# Nanobody changes against the calcineurin-like phosphoesterase domain-containing protein of an Actinomycetes bacterium

Target: MIAIISDIHSNIQALKAVLKELEGVDEIWSLGDLVGYGPNPNEVIDILKGKLSISLAGNHDKGAIGKIDMSDFTKDAAQAIFFTQKELSSENKRYLEELPTTQTSKRFTLAHGAPGENEWEYILSYESALYNFDQFKTPWCFVGHTHLPVVFSKKAPHVLVPQEDEAIKLDSADKLIINPGSVGQPRDGIAKSSYALLDEKKNEFVLKRVDYDISATQEAMEKRGLPKNLIERLSMGL

Starting nanobody, numbered sequentially along the chain: QVQLVETGGGLVQPGGSLRLSCTASGFEYFIPVLTWYRQAPGKQRELVAVINIRAGYTNYTDSVRGRFTISRDNTKNMVYLQMNSLKPEDTAVYYCNVVFDDSWGQGTQVTVSS

Predicted starting complex, target first:
Amino acid sequence: MIAIISDIHSNIQALKAVLKELEGVDEIWSLGDLVGYGPNPNEVIDILKGKLSISLAGNHDKGAIGKIDMSDFTKDAAQAIFFTQKELSSENKRYLEELPTTQTSKRFTLAHGAPGENEWEYILSYESALYNFDQFKTPWCFVGHTHLPVVFSKKAPHVLVPQEDEAIKLDSADKLIINPGSVGQPRDGIAKSSYALLDEKKNEFVLKRVDYDISATQEAMEKRGLPKNLIERLSMGL
Amino acid sequence: QVQLVETGGGLVQPGGSLRLSCTASGFEYFIPVLTWYRQAPGKQRELVAVINIRAGYTNYTDSVRGRFTISRDNTKNMVYLQMNSLKPEDTAVYYCNVVFDDSWGQGTQVTVSS
């Protein structure tokens, strides 16, 4: 059993709620954006160190270590990244600096935004997915970045939005691009942490949602002076 | 290119009702979430309501909860905001938006005054 988590965004309350559900899993894979937006960047990195079999860097992780031009972020995102840059310990900055942006493991390709050359790409349409099916060699690809649970199938040209607890089969004859949604900042209008469980024996995955203490996260964000819009969005799933 | 058109605004007395409509077209990509925002003069744009159009899930900011209802007509690809028990503090330009689209429509003005 492998857990696929993404876009944790410094939300320690959401991460703890998810990790409590992951007791007994064999591996945890992170698709990146460990930090950004949220109030607890060091705590997220500290609790995850030594628990992740795969850990990728996302765009906010790169922003937090000064590797991305701040003009590429919205005003609110940039303010949160500036907070994160000041808050991160030297040790945790070094952890983020060493993270890869893509990785292949078993029959999966993993990337934060997309497996192709354009690492800024949101995969939100079937057209974008069609282009990206040619950008990896494995049967299946996990991506994050959009904070939206979604599945694109090469054989069945439509977008599937996975439902909580619904098993989705992995067919080796059908390339898939799969997004598990966001642990720390769901954006599909459902204010519950999102992640995926991969069952290698059954060749299927299941989308999971878990409640977390949103108010505690919002209170911590207020104390740290983070933008009001980023605080209010959490309870709306945006 | 996504195009968003808001309609249904107007002048109404306190305690009155209005129904706003949002028509969204030009989607090159699928997004299951539509939101309503509002912006009062001199203030930042703020969240009002959200709908996940696949799951039927809705949510509201505390200031409108119990007074406003967001809904969807699947047959017409339209989203509505029913606003009841309107207060002067609800006066704003109302915008609909989809997640990940930086495009904003012209909005529709709602004015609540006696």
């Amino acid at each position: 059993m492998i857990a696929i988590i993404s876009d944790i965004h410094s939300n320690i309350q959401a991460l703890k709620a998810v990790l409590k559900e992951l007791e007994g899993v064999d591996e945890i894979w992170s698709l990146g954006d460990l930090v950004g937006y949220g109030p607890n960047p060091n705590e997220v990195i500290d609790i995850l160190k030594g628990k992740l079999s795969i850990s990728l860097a996302g765009n906010h992780d790169k922003g937090a270590i000064g590797k991305i031009d701040m003009s590429d972020f919205t005003k609110d995102a940039a303010q949160a990244i500036f907070f994160t840059q000041k808050e991160l310990s030297s040790e945790n900055k070094r952890y983020l600096e060493e993270l890869p942006t893509t990785q292949t493991s078993k029959r999966f390709t993993l990337a934060h935004g997309a497996p192709g050359e354009n690492e800024w790409e949101y995969i939100l349409s079937y057209e974008s997915a069609l282009y990206n099916f040619d950008q990896f060699k494995t049967p299946w690809c996990f991506v994050g970045h959009t904070h939206l649970p979604v599945v694109f199938s090469k054989k069945a040209p439509h977008v599937l939005v996975p439902q909580e607890d619904e098993a989705i089969k992995l067919d080796s004859a059908d390339k898939l691009i799969i997004n598990p949604g966001s642990v720390g900042q769901p954006r599909d209008g459902i204010a519950k942490s999102s992640y995926a469980l991969l069952d290698e024996k059954k060749n299927e995955f299941v989308l999971k949602r878990v409640d977390y203490d949103i108010s505690a996260t919002q209170e911590a964000m207020e104390k740290r002076g983070l933008p009001k819009n980023l605080i209010e969005r959490l309870s709306m799933g945006l | 290119q996504v195009q968003l058109v808001e309609t249904g605004g107007g002048l109404v007395q306190p305690g009155g009702s209005l129904r706003l409509s949002c028509t969204a077209s030009g989607f090159e990509y699928f997004i299951p979430v539509l939101t309503w925002y509002r912006q009062a003069p001199g203030k930042q744009r703020e969240l009002v309501a959200v709908i996940n159009i696949r799951a039927g899930y809705t949510n509201y900011t505390d200031s409108v909860r119990g007074r406003f209802t967001i809904s969807r007509d699947n047959t017409k690809n339209m989203v509505y905001l029913q606003m009841n028990s309107l207060k002067p503090e609800d006066t704003a330009v109302y915008y609909c938006n989809v997640v990940f689209d930086d495009s904003w429509g012209q909005g529709t003005q709602v004015t609540v005054s006696s």

The structures and the effects described here are computed, not measured: each complex is predicted by a model and scored at its binding interface.

## Tyr57 to Phe and Asn59 to Phe

Both changes sit in CDR2. Together they are predicted to strongly destabilize the complex, so the starting design remains the current lead. There, Tyr57 packs against target Gly189 and Ile190, while the Asn59 side chain hydrogen-bonds to the backbone of target Ser235 and touches Met236. The candidate has no reliable predicted pose, so its own contacts cannot be read. A likely factor is that Phe59 cannot replace the side-chain hydrogen bond, though the pair does not separate the two effects.

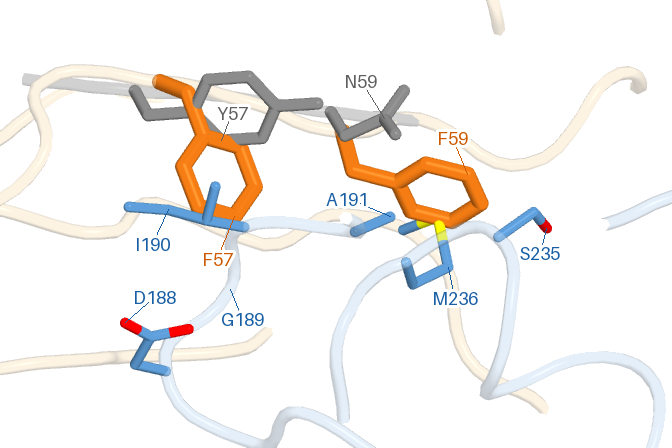
Tyr57 to Phe and Asn59 to Phe, with the variant laid onto the earlier design's pose; old side chains are gray, new ones orange, and target residues, including Gly189, Ile190, Ser235 and Met236, blue. Dashes in these pictures mark polar contacts in a single prediction; the discussion ignores those that don't recur across predictions.

## Glu28 to Ser and Tyr29 to Phe

This CDR1 candidate is predicted to leave the stability of the complex about unchanged, and it is not carried forward. Residue 28 makes only marginal contact with target Ser125 before and after. Residue 29 rests on target Leu124 either way. Phe keeps the aromatic ring of Tyr, which probably explains why that contact survives.

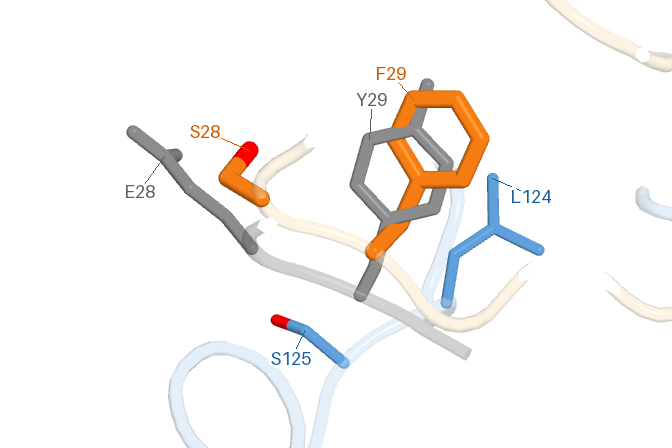
Glu28 to Ser and Tyr29 to Phe, shown with target Leu124 and Ser125.

## Arg54 to Val and Phe100 to Tyr

One change is in CDR2, the other in CDR3. The pair is predicted to stabilize the complex and becomes the current lead. Residue 54 touches target Val161 both as Arg and as Val. Tyr100 keeps all the packing of Phe100, against target Tyr122, Leu124, Thr146, Leu148 and Arg187, and its side chain adds a hydrogen bond to the backbone of Thr146. That extra polar contact may contribute to the gain, but the share owed to each change is unknown.

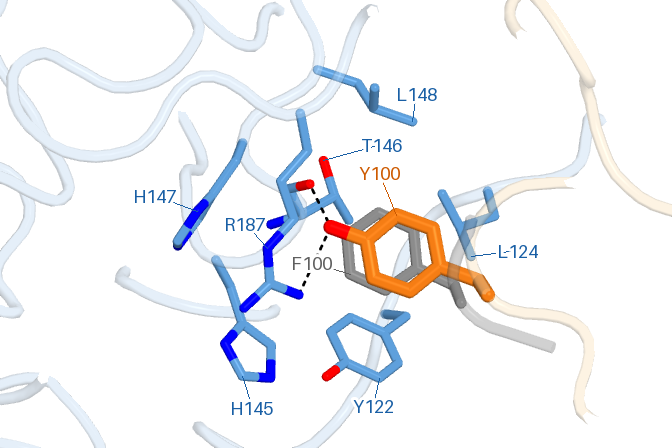
Phe100 to Tyr, shown with target Tyr122, Leu124, Thr146, Leu148 and Arg187.

## Asn52 to Trp and Tyr57 to Val

Two CDR2 positions change here, and the candidate is predicted to stabilize the complex. It replaces the current lead. Asn52 hydrogen-bonds through its side chain to the backbone of target Asp188 and packs on Ile190; Trp52 instead spreads over Leu148, Pro149, Val150, Val161 and Asp188. Val57 retains the contacts of Tyr57 with Gly189 and Ile190. Nearby, the binder's Val33 shifts from Asp188 and Gly189 to Leu148. The large aromatic surface of Trp plausibly suits this mostly nonpolar patch, but the pair leaves its own contribution open.

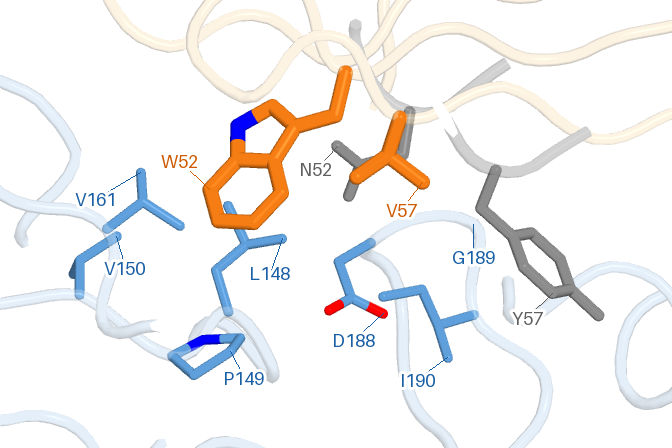
Asn52 to Trp and Tyr57 to Val, shown with target Leu148, Pro149, Val150, Val161, Asp188, Gly189 and Ile190.

## Pro32 to Tyr and Ala55 to Glu

With one change in CDR1 and one in CDR2, this candidate is predicted to destabilize the complex by a large margin. The lead stands. Neither Pro32 nor Tyr32 holds a steady contact with the target. Ala55 packs on target Val161, and Glu55 loses that contact. Placing a charged side chain beside a nonpolar valine is a plausible cause, although Tyr32 changes at the same time.

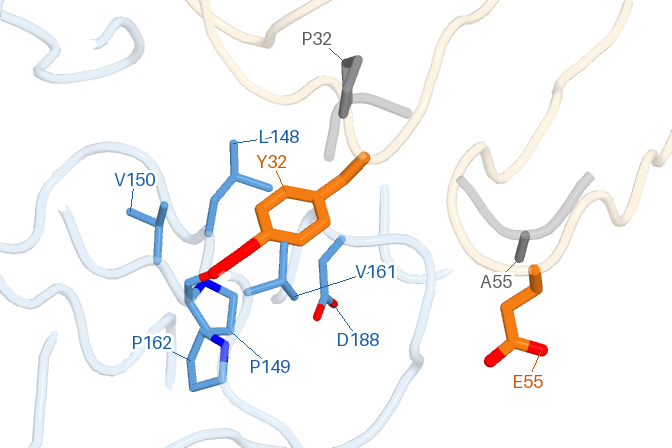
Pro32 to Tyr and Ala55 to Glu, with the old binder laid onto the new pose, near target Leu148, Pro149, Val150, Val161, Pro162 and Asp188.

## Thr35 to Trp and Trp52 to Met

The changes fall in CDR1 and CDR2. A large destabilization of the complex is predicted, and the lead is kept. In that lead, Thr35 lies at the edge of target Leu238 with little contact, while Trp52 covers Leu148, Pro149, Val150, Val161 and Asp188. The candidate's pose is too uncertain to show what replaces these contacts. Trp is much larger than Thr, so crowding at position 35 is one possible reason.

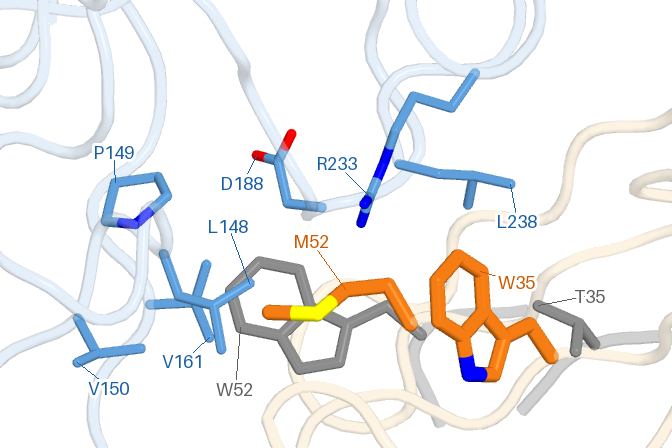
Thr35 to Trp and Trp52 to Met, shown with target Leu148, Pro149, Val150, Val161, Asp188, Arg233 and Leu238.

## Asn59 to Lys and Tyr100 to Leu

This candidate, changed in CDR2 and CDR3, is predicted to destabilize the complex strongly; the lead does not move. In the lead, the Asn59 side chain hydrogen-bonds to the backbone of target Gly189 and Met236. Tyr100 packs on Tyr122, Leu124, Thr146, Leu148 and Arg187 and hydrogen-bonds to the Thr146 backbone. Leu100 has no side-chain group for that hydrogen bond, a probable part of the loss, but with no trustworthy pose the two changes cannot be told apart.

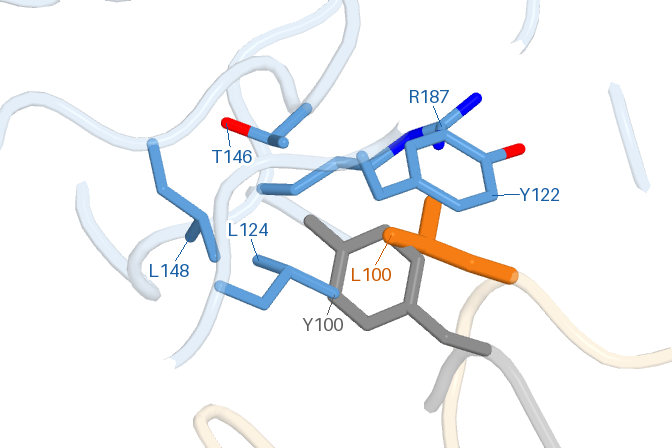
Tyr100 to Leu, shown with target Tyr122, Leu124, Thr146, Leu148 and Arg187.

## Ile31 to Pro and Val33 to Pro

Two prolines enter CDR1, and the complex is predicted to be about as stable as before. The current lead is retained. Ile31 packs on target Leu124 and Val159, contacts that Pro31 does not keep, while residue 33 stays on Leu148. Elsewhere, Phe30 exchanges Ser125 for Val150, and Thr35 gains Leu238. These new contacts may offset what Ile31 gives up.

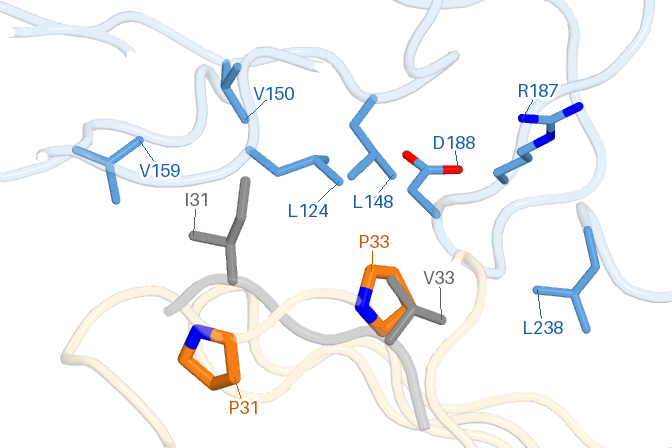
Ile31 to Pro and Val33 to Pro, shown with target Leu124, Leu148, Val150, Val159, Arg187, Asp188 and Leu238.

## Tyr29 to Leu and Tyr100 to Arg

Changing CDR1 and CDR3 together is predicted to destabilize the complex, and the candidate is set aside. Leu29 loses the contact of Tyr29 with target Leu124. Of all the contacts of Tyr100, Arg100 keeps only Tyr122; the hydrogen bond to the Thr146 backbone also goes. Asp102 of the binder gains contact with Thr74 and a hydrogen bond to the Lys75 backbone, evidently without making up the difference. A charged Arg is likely a poor substitute for an aromatic ring near Leu124 and Leu148.

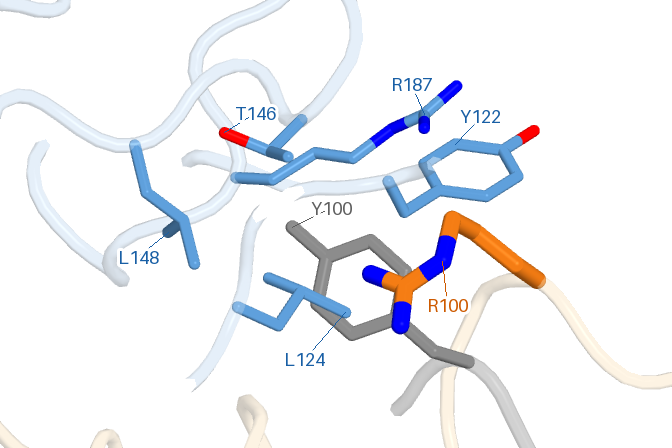
Tyr100 to Arg, shown with target Tyr122, Leu124, Thr146, Leu148 and Arg187.

## Tyr29 to Asp and Ile31 to Asp

Both changes are in CDR1. The prediction is a strongly destabilized complex, leaving the lead in place. Tyr29 packs on target Leu124, and Ile31 on Leu124 and Val159. Asp29 instead lies close to target Glu127, and Asp31 finds no steady partner. Repulsion between like charges, together with the lost nonpolar packing, probably accounts for the result.

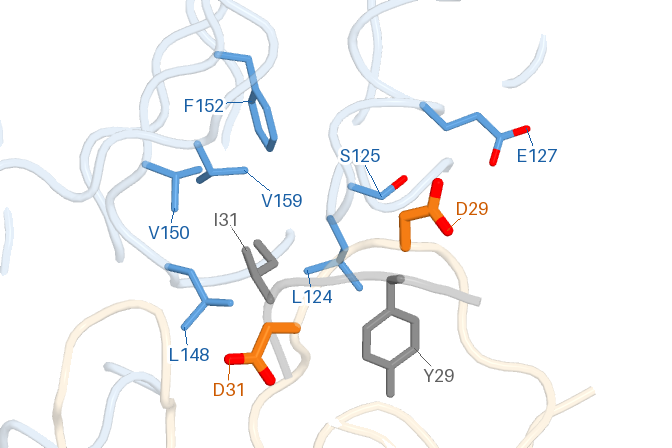
Tyr29 to Asp and Ile31 to Asp, shown with target Leu124, Ser125, Glu127, Leu148, Val150, Phe152 and Val159.

## Glu28 to Leu and Val33 to Leu

This CDR1 pair is predicted to destabilize the complex, so the lead carries on. Leu28 drops the already marginal contact of Glu28 with target Ser125. Leu33 keeps Leu148 and adds Arg187 and Asp188. The contacts do not explain the result: the larger side chain at position 33 touches more of the target, yet the candidate ranks lower.

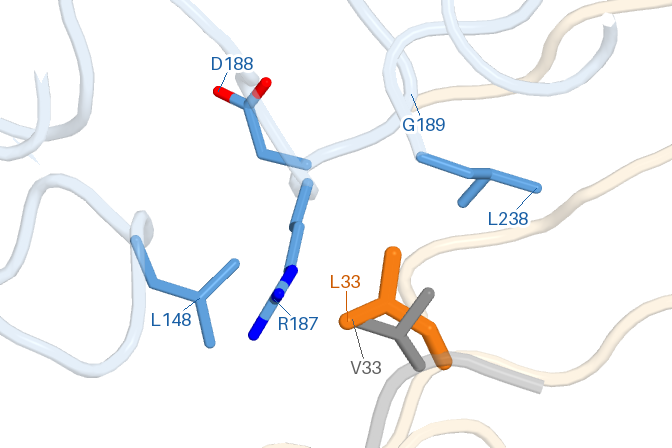
Val33 to Leu, shown with target Leu148, Arg187, Asp188, Gly189 and Leu238.

## Val50 to Met and Asn59 to Val

For these two CDR2 changes, the prediction is a large destabilization of the complex. The lead is unchanged. Val50 packs there on target Leu238, and Asn59 hydrogen-bonds through its side chain to the backbone of Gly189 and Met236. No dependable pose emerges for the candidate. Val59 cannot form side-chain hydrogen bonds, a likely contributor, but the effect of Met50 is not isolated.

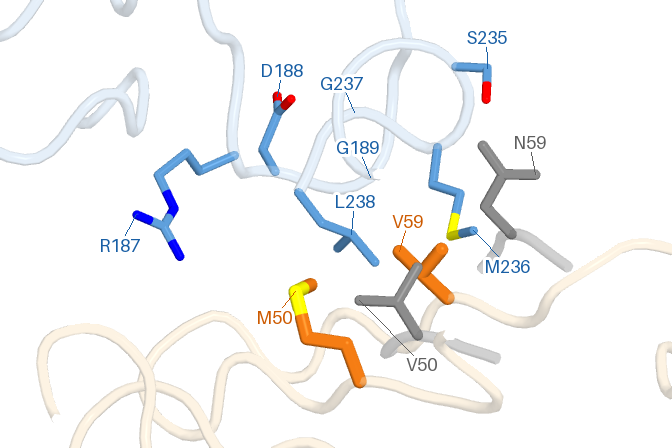
Val50 to Met and Asn59 to Val, shown with target Arg187, Asp188, Gly189, Ser235, Met236, Gly237 and Leu238.

## Tyr29 to Phe and Trp52 to Asn

Here CDR1 and CDR2 each change once, and the predicted stability of the complex stays about level. The lead is not replaced. Phe29 has no steady contact in this pose. Asn52 gives up the broad packing of Trp52 but hydrogen-bonds to the Asp188 backbone and packs on Ile190, as Asn52 did earlier. That polar contact may compensate for the lost surface, so the advantage of Trp at 52 remains unproven.

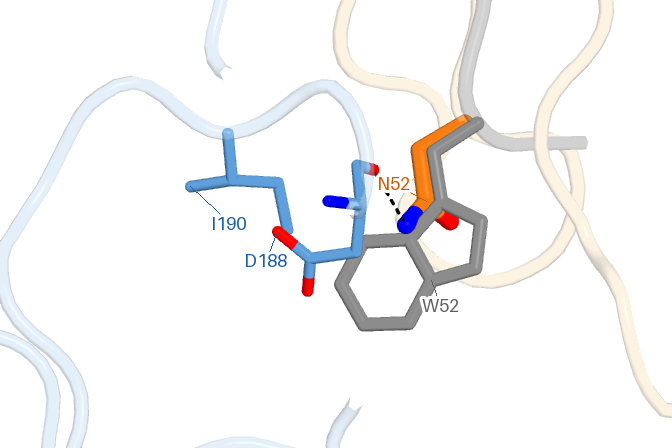
Trp52 to Asn, with the old binder laid onto the new pose, near target Asp188 and Ile190.

## Asn59 to Phe and Tyr100 to Phe

Changed in CDR2 and CDR3, this candidate is predicted to destabilize the complex heavily, and the lead persists. Neither Phe can supply the side-chain hydrogen bonds that Asn59 makes to the Gly189 and Met236 backbone and Tyr100 makes to the Thr146 backbone. Losing that polar anchoring is the probable reason. The pose is unreliable, and the two losses cannot be weighed separately.

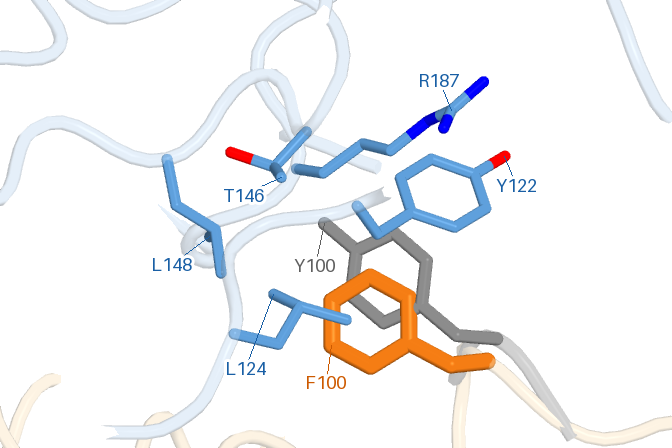
Tyr100 to Phe, with the variant laid onto the earlier design's pose, near target Tyr122, Leu124, Thr146, Leu148 and Arg187.

## Tyr29 to Leu and Pro32 to Tyr

These neighboring CDR1 changes are predicted to stabilize the complex, and the candidate becomes the current lead. Leu29 lets go of target Leu124, while Tyr32 now packs on it. Ile31 also gains Ser125 and Phe152, and Thr35 gains Leu238; in exchange, Tyr100 loses Leu148 and Val57 loses Ile190. An aromatic side chain at 32 appears to take over the role of Tyr29 on Leu124, though the pair is not separated.

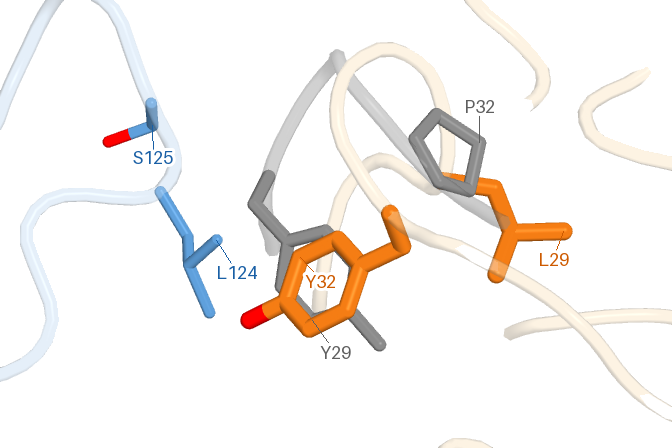
Tyr29 to Leu and Pro32 to Tyr, shown with target Leu124 and Ser125.

## Val50 to Ile and Asn59 to Asp

This CDR2 pair is predicted to destabilize the complex by a wide margin and is not carried forward. In the lead, Val50 packs on target Met236 and Leu238, and Asn59 hydrogen-bonds to the backbone of Gly189 and Met236. The candidate's pose cannot be trusted. Asp59 brings a negative charge in place of a neutral amide, which may disturb those hydrogen bonds; Ile50 could also matter.

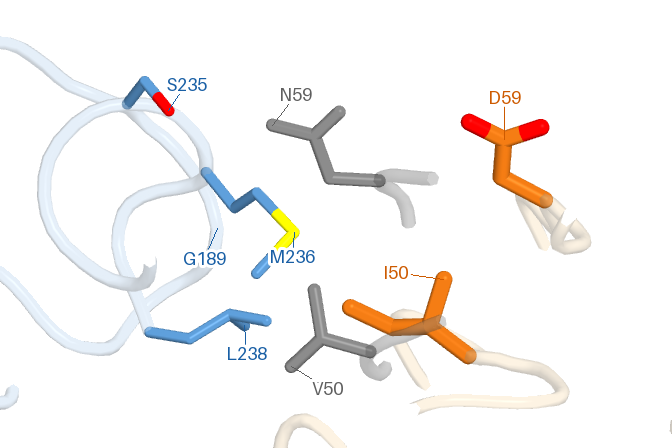
Val50 to Ile and Asn59 to Asp, shown with target Gly189, Ser235, Met236 and Leu238.

## The final design

The overall best is the candidate with Leu29 and Tyr32, which also carries Trp52, Val54, Val57 and Tyr100. It is predicted to be far more stable in complex than the starting design.

Final nanobody: QVQLVETGGGLVQPGGSLRLSCTASGFELFIYVLTWYRQAPGKQRELVAVIWIVAGVTNYTDSVRGRFTISRDNTKNMVYLQMNSLKPEDTAVYYCNVVYDDSWGQGTQVTVSS

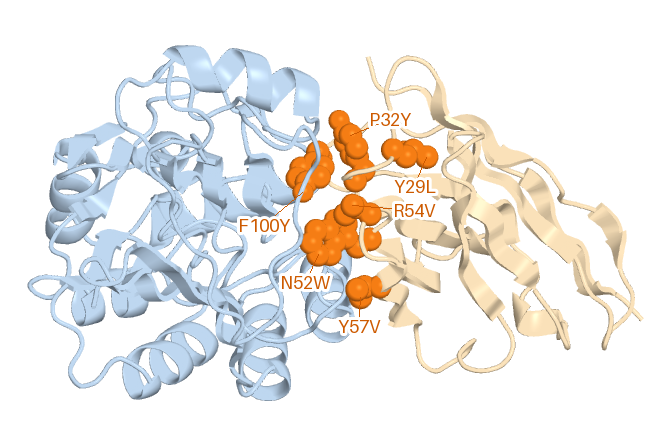
The whole final complex, with the target in pale blue, the binder in pale orange and the side chains that differ from the start as orange spheres.

## What this target wants from a binder

The predictions favor keeping Asn59, whose neutral polar side chain reaches the backbone of target Gly189 and Met236. Phe, Lys, Val and Asp there all appear in strongly destabilized candidates, though always beside a second change.

Position 100 favors Tyr, which combines aromatic packing around target Tyr122 and Leu124 with a hydrogen bond to the Thr146 backbone. Phe, Leu and Arg all fare worse in their pairs.

Near target Val161, small nonpolar side chains at 54 and 55 fit the predictions, and a charge at 55 is best avoided. Position 57 accepts Val. Trp52 covers a wide surface, but Asn performs about as well in the one pair that restores it.

In CDR1, an aromatic at 32 suits target Leu124 once 29 is Leu. Position 29 is otherwise forgiving of nonpolar side chains, but acids at 29 and 31 look unfavorable, with target Glu127 close by. Val33 is a safer choice than Leu, for reasons the contacts leave unclear. Replacing Thr35 with Trp, or Val50 with Met or Ile, also coincides with large predicted losses, but the accompanying changes keep those lessons tentative.